Mutating a nanobody against a bacterial cyclic nucleotide-binding protein

Our target is a cyclic nucleotide-binding domain-containing protein from bacteria.

Target sequence: MNHNSKATDDNYPGRAQKPQQVQGKALSIMNEQYAEIIKEFPLFRGFTLHGAKLLLECGEVKEYSPGEVVLNEGDSPTFVLLVLTGEMQVFIERQGRDLVLTDASPGTILGELAVLCGMPRSASVRALEGSAVLQWSATDFRDLLLRDVFLSERIFRESLRTLIEKERSLIDSLSRAQAGRNPGG

Starting nanobody, numbered sequentially along the chain: EVQLVESGGGLVQPGGSLRLSCAASGFNLGIHVIAWFRQAPGKEREGVSGILVIIGTTYYADSVKGRFTISSDNAKNTVYLQMNSLRPEDTAVYYCARGATLSLRPFPAGNFDYWGKGTLVTVSS

Predicted structure:
């Protein structure tokens, strides 16, 4: 939001006389803040602050306003995102209406399955409130996983857990399917 | 050690204004959700307002929208609650709290892990 808060004398009455160094420290402080946030997520437990800063360097932090769509169902999977702050909502569009599948809280990785498997996005994602995400290109995400076997194991384990939970939810919904057909077993 | 210290409470007439301060120490409030809760005698603690400090997103309970404003001063590691057009039903102990998560979703007190001791606001003729 604030790209030039201390860069020029004309913009800020009473501004300090060392704007360049203050801006550099402000940017470093912002990266450190997000690195601190990342370290506290369960998926990244055990990361050093330096390790968390490397994750940030490989990607880009983006901010989204309430209601803004981040991922579209059907699109090619060109990036993965980690929710840093705020709240996201996963949904699909059917019969002209949005069907909410789940919410995604800070620390959740989104869009990783489509990237890893080379498949179109299976759902859309939008921000429920002002939110920040860390976004990696598909290439950079794959490179991160190749370089860090412990991160790779955790992300695959979490992705498998999520798929199993979704499968079980669909199986539990089998009673609705009784009205029309049995699952092909 | 994490500490939150509220100040600025007091006695005020209906229609008056107060500004509450929440000074944080032992942590950088810039990477947290900070919220105000209040508890009137005999009632449960209820959420009033919150701010996701790093990106500036705010939340207000319906009962205070348009009258209360939450803000932060990162240089002073402090969050403020400006309370205008005060009513007798605003009488309560006001608590500052730090969120356990980085979301401004519905405000159950259980989503907050560190609390101040509170500051009393009395709105009375």
């Amino acid at each position: 939001m604030n790209h030039n808060s201390k860069a020029t004398d004309d913009n800020y009455p009473g501004r300090a006389q060392k704007p360049q160094q203050v801006q550099g420290k402000a940017l470093s402080i912002m990266n450190e803040q997000y690195a601190e946030i990342i370290k506290e997520f369960p998926l990244f437990r055990g990361f050093t602050l330096h390790g968390a800063k490397l994750l940030l360097e490989c990607g880009e932090v983006k901010e989204y306003s309430p209601g803004e769509v981040v991922l579209n169902e059907g699109d090619s999977p060109t990036f993965v995102l980690l929710v840093l702050t705020g709240e996201m909502q996963v949904f699909i569009e059917r019969q002209g209406r949005d069907l909410v599948l789940t919410d995604a809280s800070p620390g959740t990785i989104l869009g990783e399955l489509a990237v890893l498997c080379g498949m179109p996005r299976s759902a859309s994602v939008r921000a429920l409130e002002g939110s920040a995400v860390l976004q990696w290109s598909a290439t950079d995400f794959r490179d991160l996983l190749l370089r860090d076997v412990f991160l790779s194991e955790r992300i695959f384990r979490e992705s498998l857990r999520t798929l199993i939970e979704k499968e079980r939810s669909l199986i539990d919904s089998l009673s609705r399917a009784q009205a029309g057909r049995n699952p092909g077993g | 050690e994490v500490q939150l210290v509220e100040s600025g409470g007091g006695l005020v007439q209906p229609g008056g204004s107060l500004r509450l301060s929440c000074a944080a120490s032992g942590f950088n409030l810039g990477i947290h959700v900070i919220a105000w809760f209040r508890q009137a005698p005999g009632k449960e603690r209820e959420g009033v307002s919150g701010i996701l400090v790093i990106i500036g997103t705010t939340y207000y309970a319906d009962s205070v929208k348009g009258r209360f404003t939450i803000s932060s001063d990162n240089a002073k590691n402090t969050v403020y609650l400006q309370m205008n057009s005060l009513r007798p039903e605003d009488t309560a102990v006001y608590y500052c709290a730090r969120g356990a998560t980085l979301s401004l979703r519905p405000f159950p007190a259980g989503n907050f892990d560190y609390w101040g001791k509170g500051t009393l606001v009395t709105v009375s003729s």

Every structure and binding outcome here is a computational prediction, and none comes from an assay.

We begin with Ser103Tyr, in the binder's CDR3 loop. The predicted effect is strongly negative. The serine makes a hydrogen bond to Glu129 of the target, whereas with tyrosine the model finds no reliable way to dock the binder. Both side chains carry a hydroxyl, but tyrosine holds it at the far end of a large ring, probably too far out for the same bond and with too much bulk for the site. The starting sequence remains our working design.

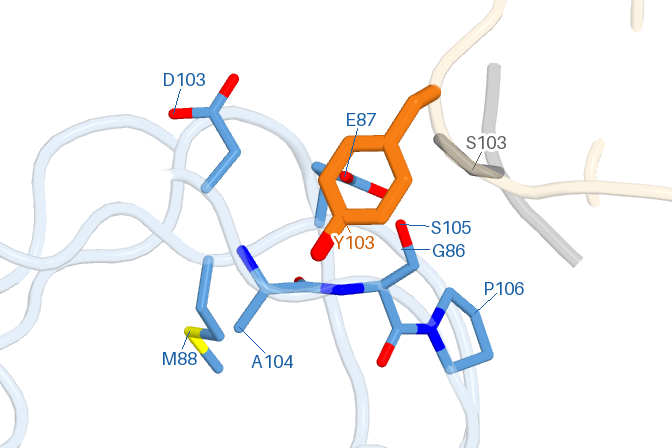
Ser103Tyr laid onto the earlier design's pose, with the old side chain in gray, the new one in orange and target residues, including Gly86, Glu87 and Pro106, in blue. Throughout, dashed lines are the polar contacts of just the one model drawn; some don't hold up in repeat predictions, and the text doesn't count them.

In CDR2, we try Ile54Val. This variant is expected to be a much weaker binder. Ile54 rests against Gln33 and Tyr34 on a target helix, and with valine the binder's position becomes uncertain. Valine is also branched and hydrophobic, just one carbon smaller, which suggests that the full reach of isoleucine matters here. We keep the isoleucine.

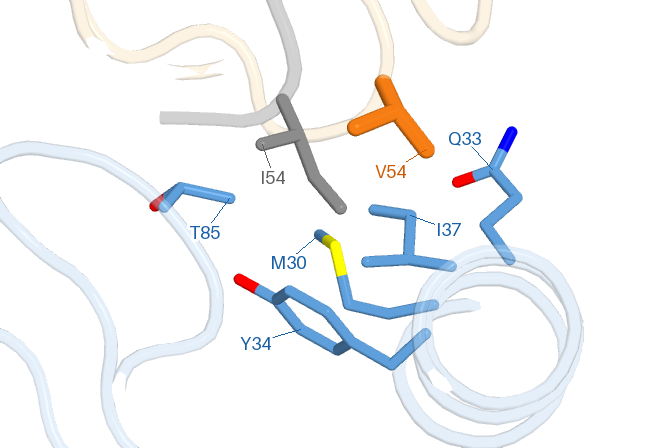
Ile54Val with target residues Met30, Gln33, Tyr34, Ile37 and Thr85.

Now take Gly30Val, in CDR1. Predicted binding is improved. The glycine only grazes the target's Gln33, and the valine does the same, so the contacts do not explain the gain. One possibility is that replacing a flexible glycine steadies the loop. Val30 becomes part of the working design.

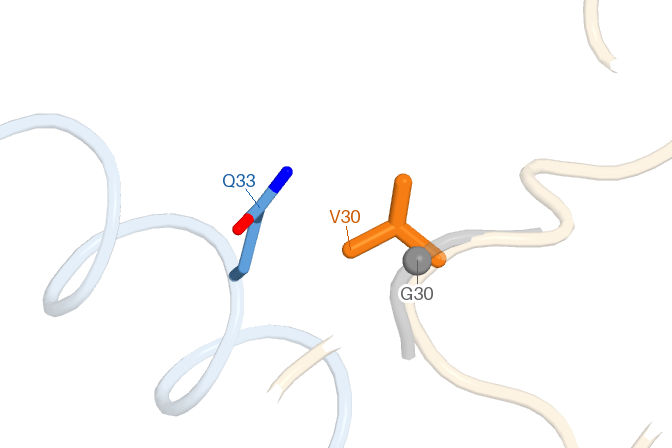
Gly30Val beside the target's Gln33.

Back in CDR3, the mutation is Leu104Pro. By the model, this variant is far less likely to bind. Leu104 uses its backbone to hydrogen bond with the target's Glu129, and with proline no dependable complex emerges. Proline has no amide hydrogen to donate and restricts the backbone's shape, either of which could disrupt that bond, though losing the leucine side chain may matter too. Leucine stays.

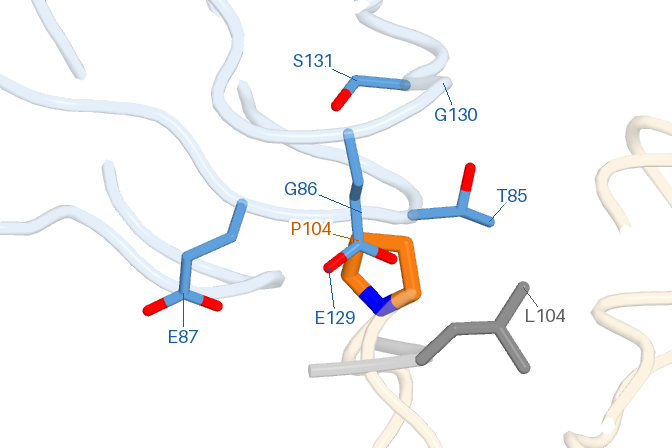
Leu104Pro overlaid on the earlier pose, with target residues including Gly86, Glu87, Glu129 and Gly130.

Leu52Ser, in CDR2, is predicted to be highly deleterious. The leucine lies against Thr85 on a target strand, while the serine variant cannot be placed with any certainty. Threonine offers a methyl group for nonpolar packing, and a short, polar serine is presumably unable to cover it as leucine does. We set this variant aside.

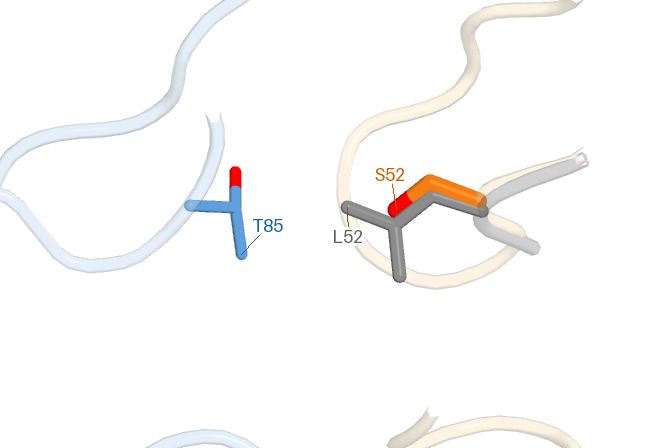
Leu52Ser superimposed on the earlier pose, next to the target's Thr85.

Next comes Ile31Gly, in CDR1, and predicted binding is reduced. In the working design, Ile31 contacts Gln33 and Ile37 of the target helix. Glycine has no side chain to offer them, and the docking becomes unreliable. The likely cost is lost hydrophobic packing, perhaps together with a looser loop. We retain Ile31.

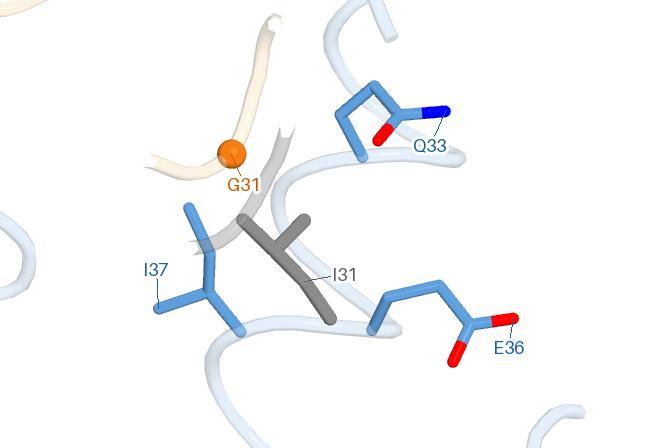
Ile31Gly with Gln33, Glu36 and Ile37 of the target.

We return to binder position 104 with Leu104Tyr. The model expects a far weaker binder. Leucine's backbone bond to the target's Glu129 gives way to a complex too uncertain to interpret. Tyrosine has an ordinary backbone and could in principle make that bond, so the contact alone does not account for the result. Its large ring may be incompatible with the shape CDR3 needs, and we do not adopt it.

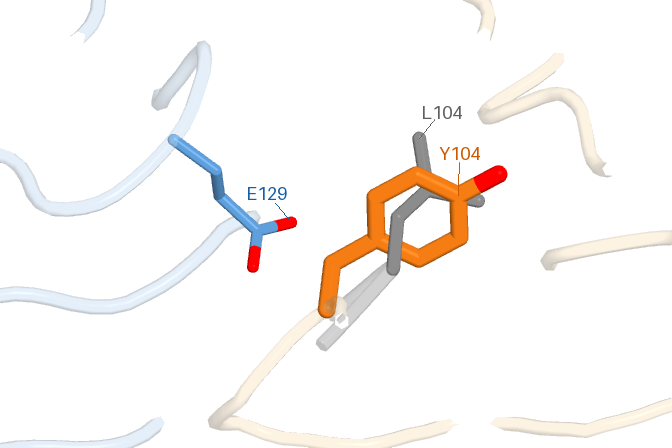
Leu104Tyr placed on the earlier pose, near the target's Glu129.

One residue along is Arg105Tyr, for which predicted binding is sharply reduced. In the working design, Arg105 lies along the target's Leu128 and Glu129 and makes a backbone hydrogen bond to Glu129. The tyrosine variant has no well-defined binding mode. A flexible, positively charged side chain plausibly suits this acidic neighborhood better than a rigid, neutral ring. Arginine remains.

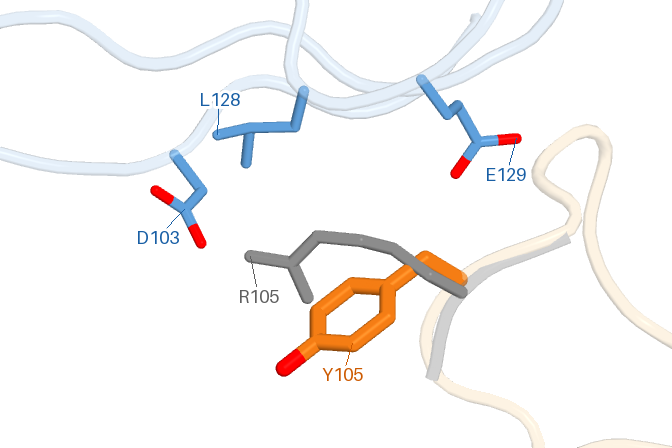
Arg105Tyr laid over the earlier pose, with target residues Asp103, Leu128 and Glu129.

Consider Ile54Lys, in CDR2. Its predicted effect is large and negative. At this stage Ile54 touches the target's Met30, Gln33 and Tyr34, and with lysine the model cannot settle on a placement. Lysine has plenty of length, but it brings a charge to what looks like a site for nonpolar packing, where shedding its water would be costly. The working design is unaltered.

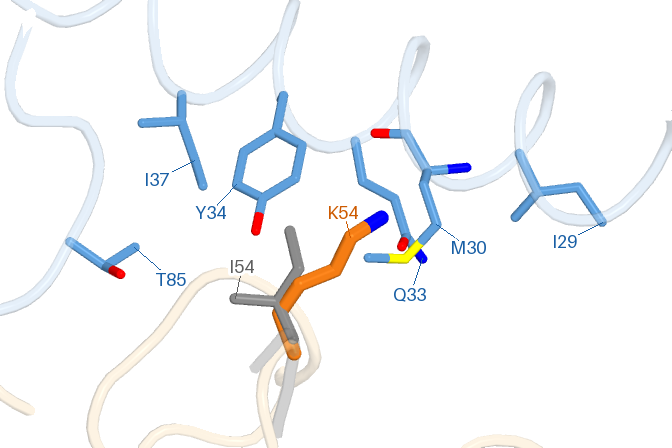
Ile54Lys overlaid on the earlier pose, with target residues including Met30, Gln33, Tyr34 and Ile37.

With Leu104Thr, in CDR3, the nanobody is much less likely to bind, according to the model. There is no longer a trustworthy complex in which to find the backbone bond to the target's Glu129. So a constrained residue, a large aromatic one and a small polar one all do badly here. I infer that the leucine side chain helps hold the loop in shape, even though its contact with the target is through the backbone. We keep it.

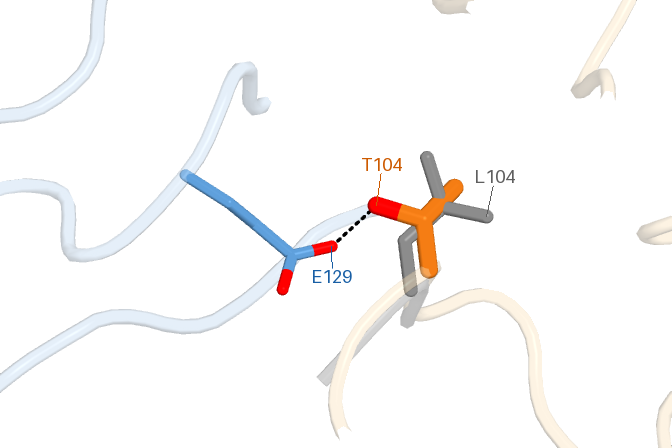
Leu104Thr beside Glu129 of the target.

In the same loop, Leu102Phe is predicted to be beneficial. Leu102 sits against the target's Ile37, Phe41, Thr85 and Pro106, with a hydrogen bond between its backbone and that of Gly86. Phenylalanine preserves all of this and also reaches the target's Glu40. Next door, the binder's Ser103 gains hydrogen bonds to Glu87 and the Gly86 backbone, along with packing against Pro106. The larger ring seems to fill this mostly hydrophobic patch more completely and to seat the loop more closely. We carry Phe102 forward with Val30.

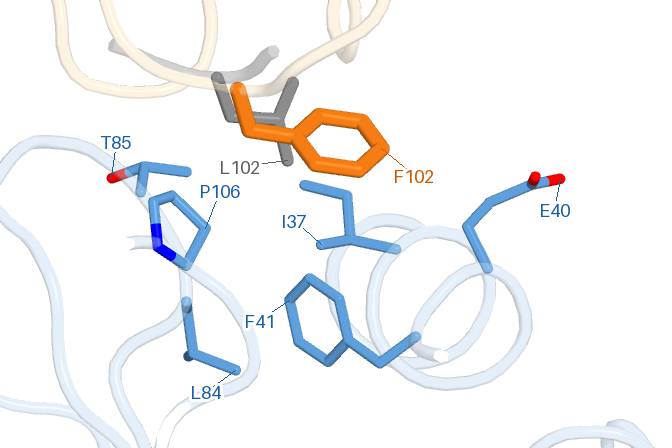
Leu102Phe among target residues Ile37, Glu40, Phe41, Leu84, Thr85 and Pro106.

On that background we try Ile54Tyr, in CDR2. It is predicted to be severely deleterious. Isoleucine still meets the target's Gln33 and Tyr34, whereas tyrosine leaves the binder without a convincing fit, possibly because the ring crowds the helix. Together with valine and lysine, this points to a site that is selective for both size and nonpolar character. Ile54 stays.

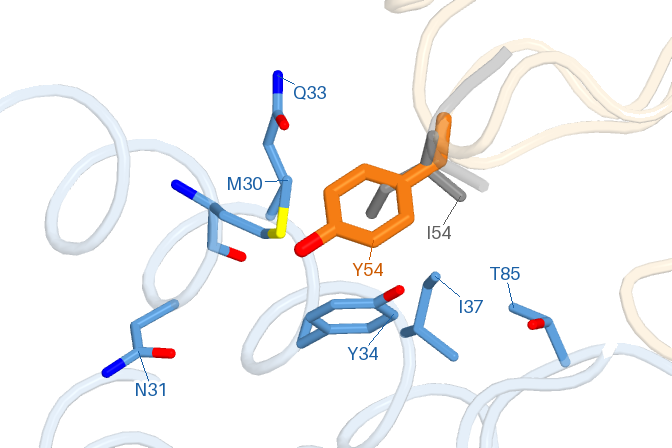
Ile54Tyr superimposed on the earlier pose, with target residues including Met30, Gln33, Tyr34 and Ile37.

In CDR1, Ile31Pro leaves predicted binding essentially unchanged. Isoleucine contacts the target's Gln33 and Ile37. Proline holds on to Ile37 alone, but the binder's Asn28 picks up a hydrogen bond to Gln33. Unlike glycine, proline still supplies a nonpolar surface, and the new bond may offset the packing that is lost. With no clear gain, the working design keeps isoleucine.

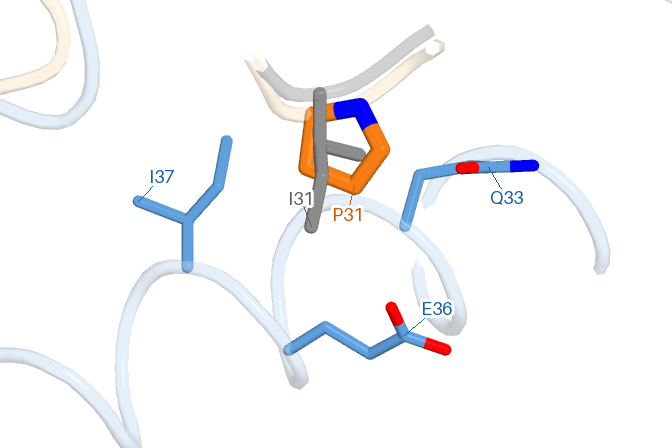
Ile31Pro with the target's Gln33, Glu36 and Ile37.

Then we have Arg105Lys, in CDR3, which is predicted to be neutral. Lysine maintains the backbone hydrogen bond to the target's Glu129 but gives up arginine's packing against Leu128 and Glu129. That packing therefore looks dispensable. Recalling the tyrosine variant, we can suspect that positive charge or flexibility is what counts, although these variants cannot separate the two. We stay with arginine.

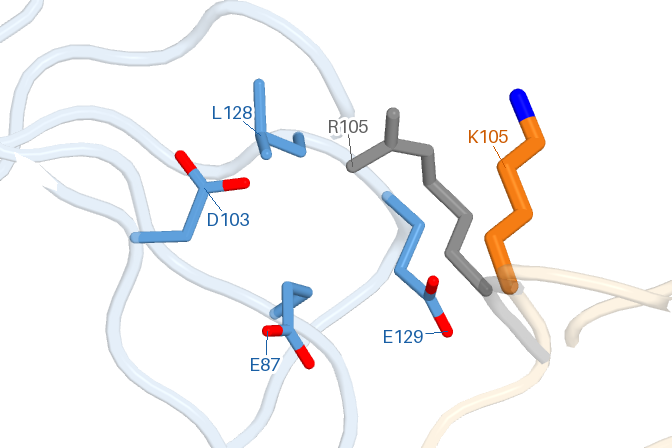
Arg105Lys with target residues Glu87, Asp103, Leu128 and Glu129.

Further along CDR3, Pro108Arg is expected to give a stronger binder. Neither proline nor arginine makes a consistent contact with the target. However, the binder shifts its position, and its Thr57, in CDR2, gains a hydrogen bond to the backbone of the target's Gly130. The benefit appears to be indirect. Removing proline may let the loop relax, or the added positive charge may complement this glutamate-rich site from a distance. Arg108 joins the working design.

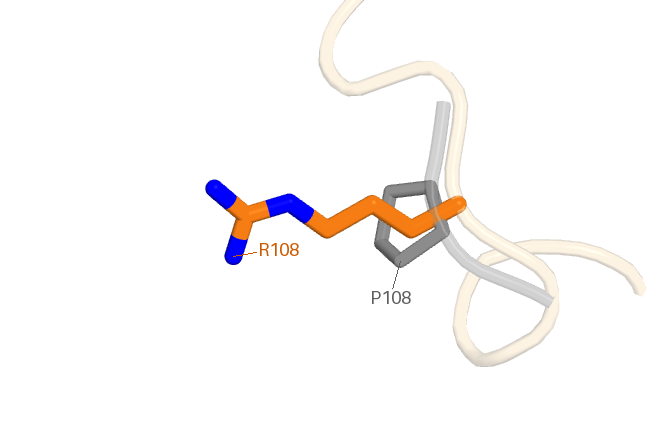
Pro108Arg with the old binder laid onto the new pose and no target residue close enough to draw.

Moving to CDR2, we try Thr58Met. The variant is about as likely to bind as the working design, by the model. Thr58 has no persistent partner on the target, and methionine only brushes Asn11, Tyr12 and Pro13 near the target's N terminus. Meanwhile, the binder's Ile55 trades contact with the target's Gly130 for Ala132, and the binder's Thr57 loses its hydrogen bond to Gly130. These gains and losses may simply cancel, and we keep threonine.

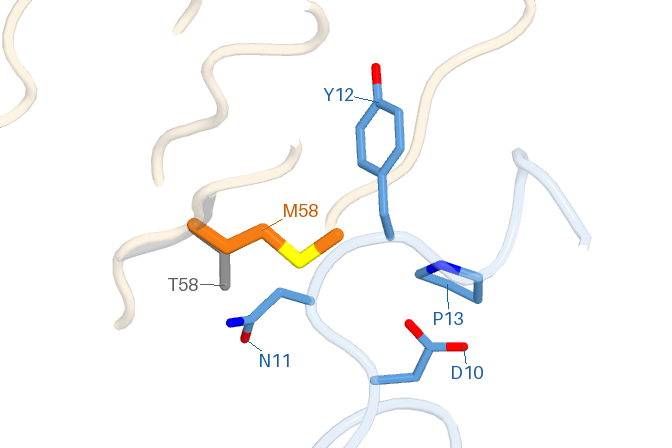
Thr58Met with the old binder laid onto the new pose, near target residues Asp10, Asn11, Tyr12 and Pro13.

Also in CDR2 is Val53Pro, and the predicted effect is positive. Neither residue engages the target in a sustained way. The binder shifts, and its Ile55 loses contact with the target's Gly130, so no new interaction explains the result. Position 53 lies between the binder's Leu52 and Ile54, and proline may stiffen the backbone in a shape that presents those two side chains well. We adopt Pro53.

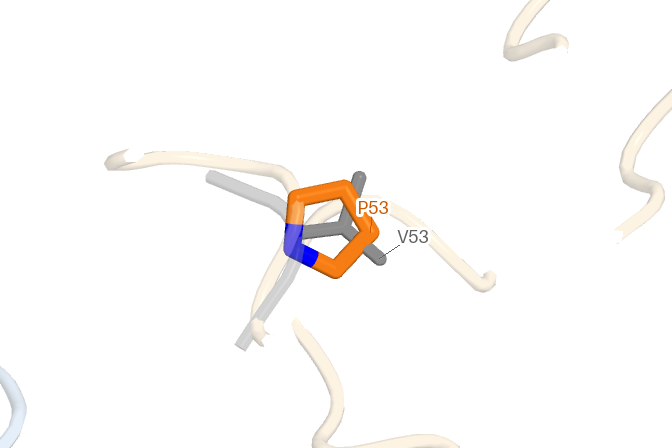
Val53Pro, with no target residue near enough to be shown.

That brings us to the best design overall, Gly30Val/Val53Pro/Leu102Phe/Pro108Arg. It is expected to be a much stronger binder than the starting nanobody, and its interface is modelled with confidence.

Final sequence: EVQLVESGGGLVQPGGSLRLSCAASGFNLVIHVIAWFRQAPGKEREGVSGILPIIGTTYYADSVKGRFTISSDNAKNTVYLQMNSLRPEDTAVYYCARGATFSLRPFRAGNFDYWGKGTLVTVSS

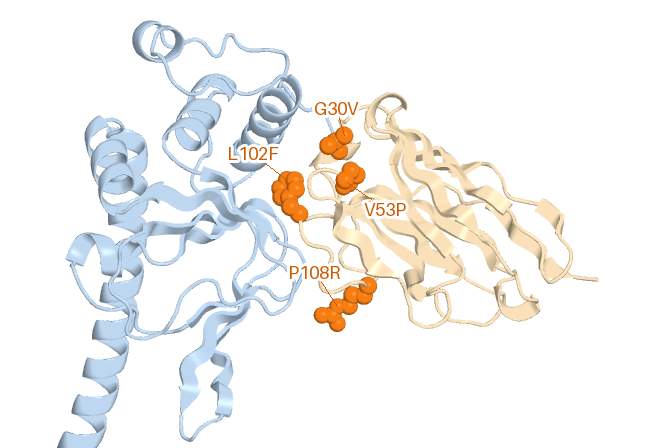
The whole final complex, with the target in pale blue, the binder in pale orange and the side chains that differ from the start as orange spheres.

So what does this target want from a binder? In CDR3, the predictions favor a large hydrophobic residue at position 102, with phenylalanine preferred to leucine, covering the target's Ile37, Glu40, Phe41, Thr85 and Pro106 while its backbone bonds to Gly86. Beside it they favor a small hydrogen-bonding serine at 103, reaching the target's Gly86, Glu87 and Glu129. Then come leucine at 104 and a flexible, basic arginine or lysine at 105, with both positions holding Glu129 through their backbones.

In the other loops, the predictions favor nonpolar side chains that fit closely. The binder's Leu52 covers the target's Thr85, its Ile54 meets Gln33 and Tyr34, and either isoleucine or proline at position 31 meets Ile37. The binder's Ile55, against Glu63 and Ser131, and its Thr57, bonded to Gly130, complete the interface, though no variant tests them. The predictions also favor Val30, Pro53 and Arg108 in the binder, which have little or no contact with the target and may act through loop shape or, for arginine, charge.

The mutations to avoid, by the model, are those that strip away packing at binder positions 31 and 52, put tyrosine at 103 or 105, or replace Ile54 or Leu104. At position 54, even the loss of a single carbon is predicted to cost a great deal.